# Side-chain substitutions in a helical minibinder against Iguania phospholipase A2

## The starting design

The starting design was a 74-residue, three-helix minibinder modelled against a phospholipase A2 from Iguania. All structures and effects on binding described here came from computational prediction, not from laboratory measurement.

Target sequence: MTNKIALFEYTSYGCHCGLGGRGQPRDATDRCCFTHDCCYGKLKDCKTTTDKYKYTIKDGVITCGEGTSCEKQICECDKAAALCFKDNLKTYDEKYRFYLDTQCNEKPPSC

Starting binder sequence: LSEKEKEKVRKFLEPYFEKARKMLGLSPKDVEKALQEQLNFIFKNYSSFSVVMRKAKKYAKKLMPLAKVMLHYH

In silico complex, binder last:
Amino acid sequence: MTNKIALFEYTSYGCHCGLGGRGQPRDATDRCCFTHDCCYGKLKDCKTTTDKYKYTIKDGVITCGEGTSCEKQICECDKAAALCFKDNLKTYDEKYRFYLDTQCNEKPPSC
Amino acid sequence: LSEKEKEKVRKFLEPYFEKARKMLGLSPKDVEKALQEQLNFIFKNYSSFSVVMRKAKKYAKKLMPLAKVMLHYH
């Protein structure tokens, strides 16, 4: 983890983290956000942004807890994104932290 | 953007930043700095109020999902 507050390192990153939602992902970190968007998109009958879920962390291992089918699946989406960010910290690039969506003009990948 | 319009955008985003702050246990000072940096970026790069508010609404929609992701970021 960097010395920065992690949330705000990703709120305007690339084409898919934060303000974006179109174009090709810029790098591995941006692909994390693209994949997370796709993950939520598979959950058409779920309230992905507002539904709360249970989880535990033991020895660095995240386990999604009991809940509705939606809550469990939303938790797995969020867990996967967190692991994805962590796995790609080595290539996090500050030039993408405040990225203009006007530079995101490519056709996005299919989910 | 007029200063009145800028204040409307800030007031729209404030509740979302506060919710994320409480969820993640962040300091008010760090959240204020982050909110100001985000507003500065939006105001610098978009010139009409309707466009700016549309960008702010997009940001607001993604902030809580991302804050939830950060709960797992240990």

The binder's first helix, the following loop and the start of its second helix covered target I5, L7 and F8. The rest of the second helix reached target S12, R97, F98 and L100. The third helix ran past target L19, D37 and Y40 and ended among target Y55, I62 and the helical stretch from D78 to K86. Each candidate was made from the best design so far, the incumbent, and compared with it.

## L26Y

The predicted effect of L26Y on binding was upward. In the loop after the first helix, leucine had packed against target I5 and F8. Tyrosine kept both, added target K4 and L7, and hydrogen-bonded to the target backbone at A6 and L7. Its broad ring and hydroxyl probably suited a patch offering both nonpolar side chains and accessible backbone. Binder K58 also gained contact with target L19, while binder V31 left target F8. This candidate became the incumbent.

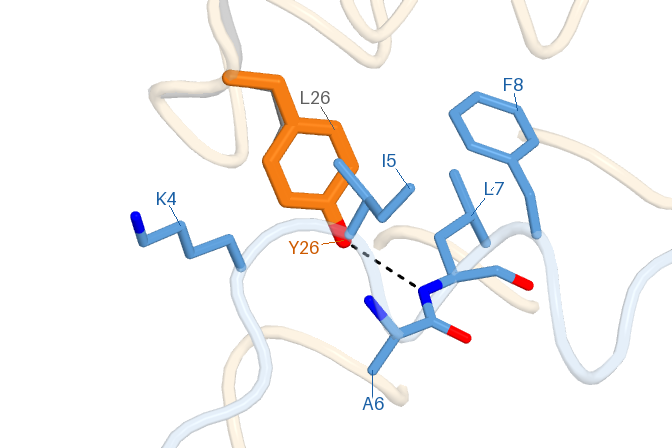
L26Y beside target K4, I5, A6, L7 and F8, with the old side chain gray, the new one orange and target residues blue. Only one of the repeated predictions is pictured each time, with dashes for its possible hydrogen bonds; the text counts only contacts that most of the models share.

## K68I

With K68I, predicted affinity sank far below the incumbent's. The third-helix lysine had hydrogen-bonded to the backbone of target T48 and lain against target D78, whereas isoleucine packed on target A82. The pose shifted, and the salt bridge between binder E37 and target R97 was among the losses. A long, positively charged side chain probably fitted this polar, acidic site in a way that a branched hydrocarbon could not. K68 was retained.

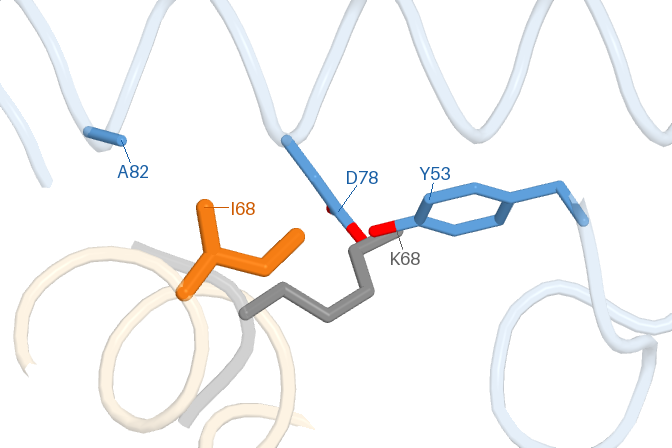
K68I with target Y53, D78 and A82, the old binder overlaid on the new pose.

## H72D/H74T

By the model's reckoning, H72D/H74T was a much weaker binder than the incumbent. Near the end of the third helix, H72 had hydrogen-bonded to target Y53 and packed among target Y55, I62, D78, K79 and A82. Aspartate touched only target I57. At the binder's terminus, H74 had rested on target I57, while threonine merely grazed target T2. Binder K68 also lost its hold on target T48 and D78. A carboxylate may have been unwelcome in a partly nonpolar pocket beside an acid, but the two substitutions were not separated. Neither was kept.

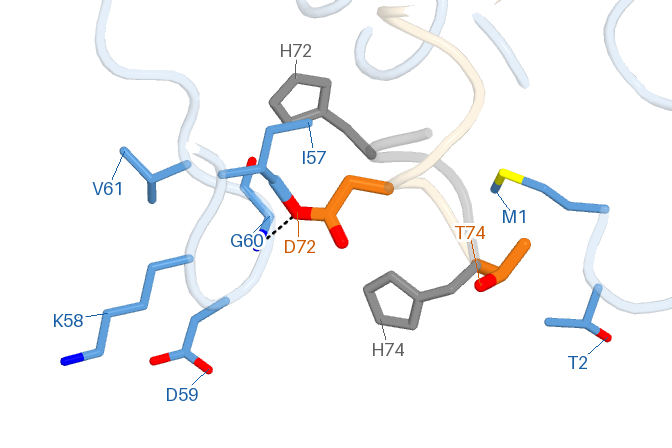
H72D/H74T with target residues including M1, T2 and I57, the old binder overlaid on the new pose.

## E37Y/K68A

Introduced into the incumbent, E37Y/K68A severely impaired predicted binding. In the second helix, tyrosine gave up the glutamate's salt bridge to target R97 and found no stable partner. Alanine at 68 lost the hydrogen bond to target T48 and only brushed target Y53 and D78. The result agreed with a need for lysine at 68, although either lost interaction could have contributed. The pair was discarded.

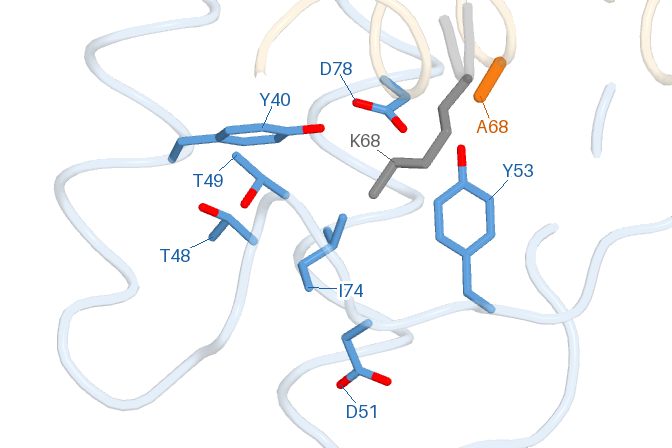
The K68A substitution among target residues including Y40, T48, Y53 and D78.

## L24A

For L24A, the computed direction of binding was downward. The first-helix leucine had packed on target L7, with which alanine made no lasting contact. Gains elsewhere, including binder V31 against target F8, did not compensate. The small methyl group probably left target L7 less well covered, and the incumbent stood.

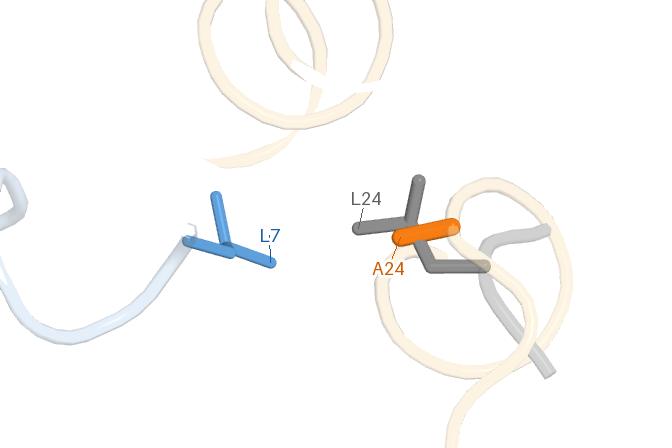
L24A next to target L7.

## L24S

The predicted affinity of L24S fell far below that of the incumbent. Serine scarcely reached target L7, and no contacts were lost elsewhere. The contacts did not explain why it fared worse than alanine, though a hydroxyl beside a hydrophobic patch may have added to the cost of shortening. Leucine remained.

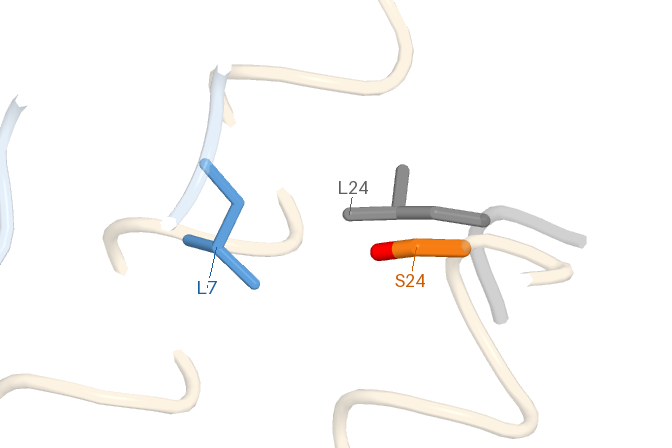
L24S next to target L7.

## N45M

The model judged N45M a weaker binder than the incumbent. Asparagine and methionine both packed on target L100 from the second helix, so the more hydrophobic residue found no new partner. Elsewhere, binder K58 lost target L19 and binder H72 lost target A82. These distant changes may have mattered, since the local contact did not account for the decline. N45 was kept.

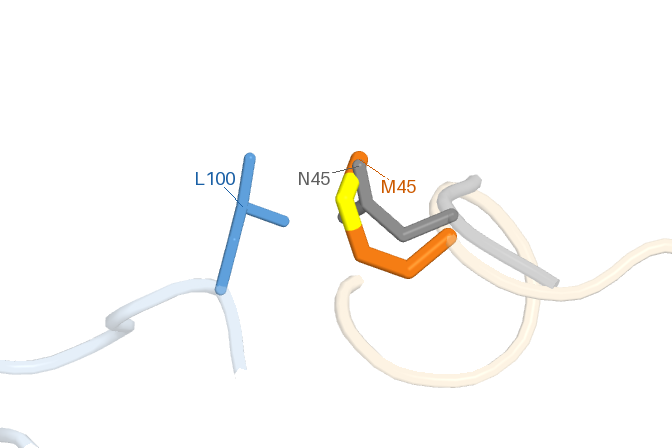
N45M next to target L100.

## H72L

Swapped into the incumbent, H72L boosted predicted binding. Leucine gave up the histidine's contacts with target Y53 and A82, including the hydrogen bond, but still packed on target Y55, I62, D78 and K79. Binder K68 now formed a salt bridge with target D78, while binder L71 eased away from target Y55. The pocket appeared to accept nonpolar filling more readily than a polar ring, and the neighboring charge pair may have helped. The new incumbent carried L26Y/H72L.

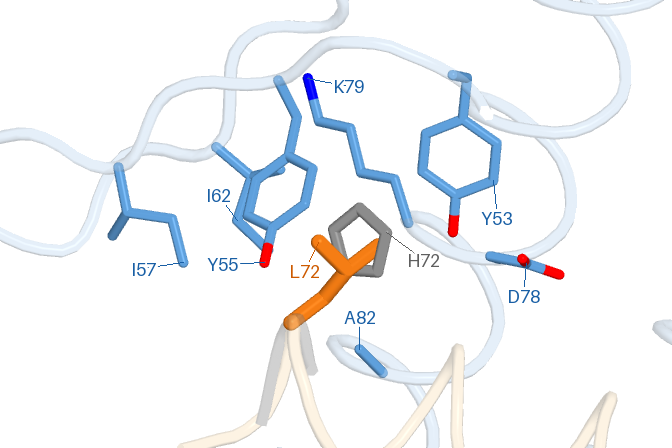
H72L among target Y53, Y55, I57, I62, D78, K79 and A82.

## V69A

V69A moved predicted binding downward. The third-helix valine had nestled among target H36, D78, A81, A82 and F85. Alanine lost target H36 and met the others only lightly. Removing two methyl groups probably left this recess underfilled, and renewed packing of binder L71 on target Y55 did not offset that. Valine stayed.

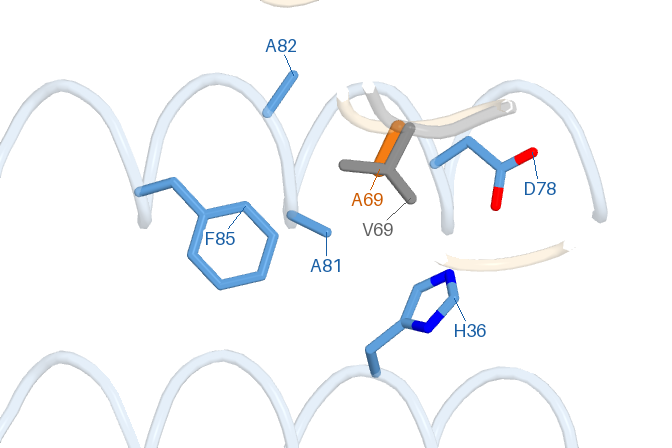
V69A among target H36, D78, A81, A82 and F85.

## K62R

The modelled affinity of K62R stayed about level with the incumbent's. Arginine preserved the third-helix lysine's salt bridge to target D37 and its packing on target G18, and added a hydrogen bond to the backbone of target H16. Either long cation apparently served, and the extra bond brought no clear benefit. The substitution was not adopted.

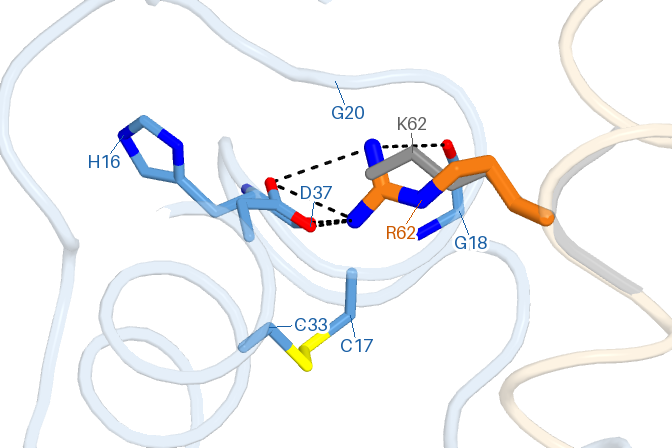
K62R near target residues including H16, G18 and D37.

## L71M/L72F

By the model's estimate, L71M/L72F was about as good a binder as the incumbent. Methionine packed on target Y55, which L71 had only skimmed. Phenylalanine kept the partners of L72 and added target Y53, I57 and A82, while binder Y73 gained a hydrogen bond to target Y10. The pocket evidently had room for an aromatic ring, but the wider contact of the pair gave no net advantage. Both leucines remained.

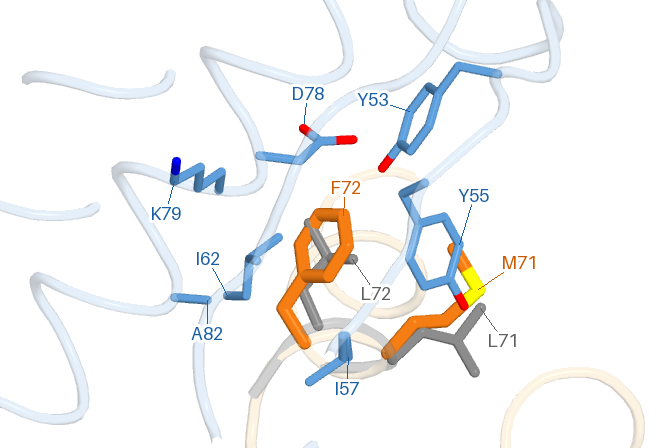
L71M/L72F among target residues including Y53, Y55, I57, I62 and A82.

## L71F

Placed in the incumbent, L71F impaired predicted binding. Phenylalanine packed on target Y55, where leucine had made only glancing contact with target Y55 and I57. However, binder L72 lost its packing on target K79. The rigid ring may have disturbed its neighbor's seating, something not seen with flexible methionine in the preceding pair. The candidate was dropped.

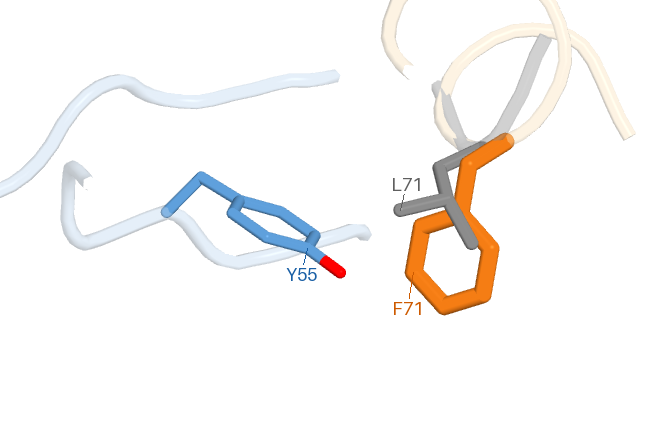
L71F next to target Y55.

## F17A

F17A produced no clear movement in predicted binding. The first-helix phenylalanine had packed on target F8, and alanine lost that contact. Binder V31 regained target F8, which may have compensated. Other contacts were exchanged, with binder Q38 gaining a hydrogen bond to target T11 as binder Y59 lost one. The ring appeared dispensable for the interface, but without an improvement F17 was retained.

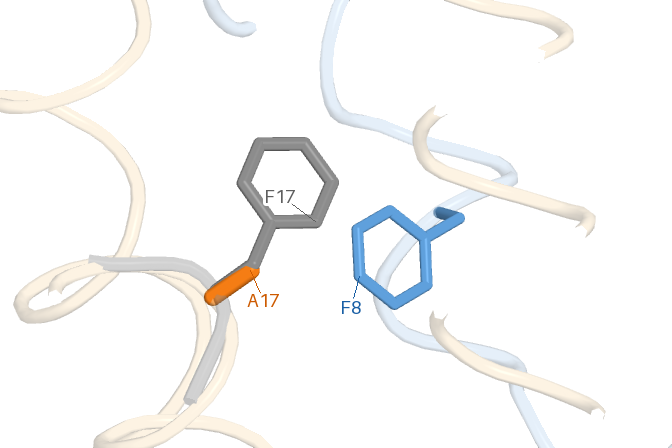
F17A next to target F8.

## F41R

With F41R, computed affinity dropped far below the incumbent's. The second-helix phenylalanine had packed on target L19, F98 and L100. Arginine kept only target F98, to whose backbone it also hydrogen-bonded. The salt bridge from binder E37 to target R97 and the hydrogen bond from binder Q38 to target S12 both disappeared. A charge probably suited this hydrophobic cluster poorly and unsettled the adjacent polar pairs. F41 stayed.

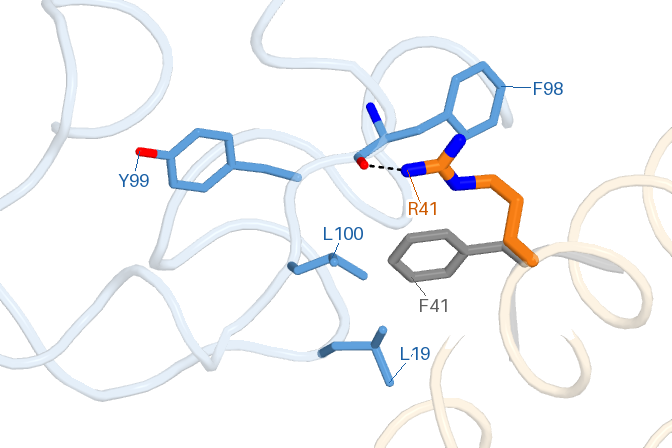
F41R among target L19, F98, Y99 and L100.

## I42F/M70F

The model rated I42F/M70F a stronger binder than the incumbent. In the second helix, I42 had lacked a consistent target contact. Phenylalanine reached target L19, which binder F41 relinquished, and binder E37 and Q38 gained packing on target F98. In the third helix, F70 met the same target residues as methionine: A6, L7, Y10 and F85. Aromatic rings may have filled these nonpolar sites more snugly, but neither substitution was tested alone. Both entered the incumbent.

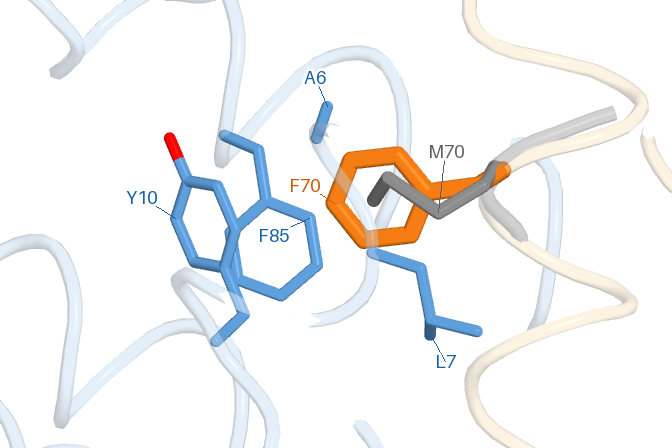
The M70F substitution among target A6, L7, Y10 and F85.

## L71M

On its own in the incumbent, L71M left predicted binding essentially unaltered. Methionine, like leucine, only brushed target Y55 and I57, consistent with a position at the edge of the interface. It was not carried forward.

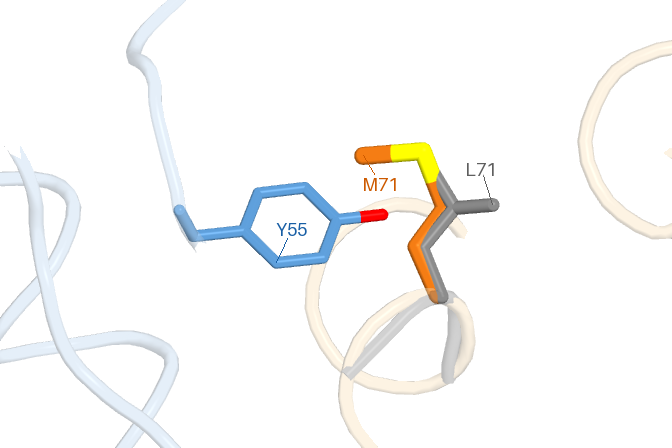
L71M next to target Y55.

## The final design

The best design overall carried L26Y/I42F/M70F/H72L. It was predicted to bind far better than the starting design, and its interface was modelled with confidence.

Final binder sequence: LSEKEKEKVRKFLEPYFEKARKMLGYSPKDVEKALQEQLNFFFKNYSSFSVVMRKAKKYAKKLMPLAKVFLLYH

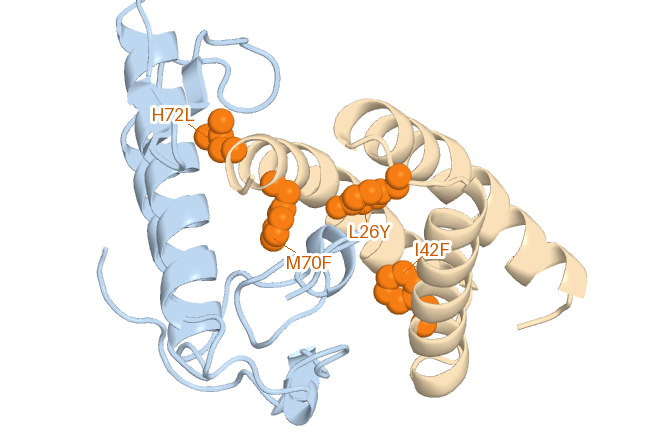
The final complex, with the target pale blue, the binder pale orange and the side chains that differ from the start as orange spheres.

## What the target wants from a binder

The predictions favored well-filled hydrophobic patches. Around target I5, L7 and F8, they preferred leucine at binder position 24 and a tyrosine at 26 that also bonded to the target backbone. Target F98 and L100 called for a nonpolar residue such as binder F41. Along the third helix, valine at 69 suited the recess by target A81 and F85, and leucine at 72 suited the pocket by target Y55 and I62. Phenylalanines at binder positions 42 and 70 were favored as a pair.

Between these patches, the predictions favored complementary charges: binder K68 near target T48 and D78, and lysine or arginine at binder position 62 opposite target D37. Binder E37 paired with target R97, although its contribution was never isolated.

The binder changes to avoid were small side chains at 24 or 69, loss of the lysine at 68, arginine at 41, methionine at 45, phenylalanine at 71, and H72D/H74T in combination. Binder position 17 tolerated alanine, and added contacts at 62, 71 and 72 did not by themselves raise predicted affinity.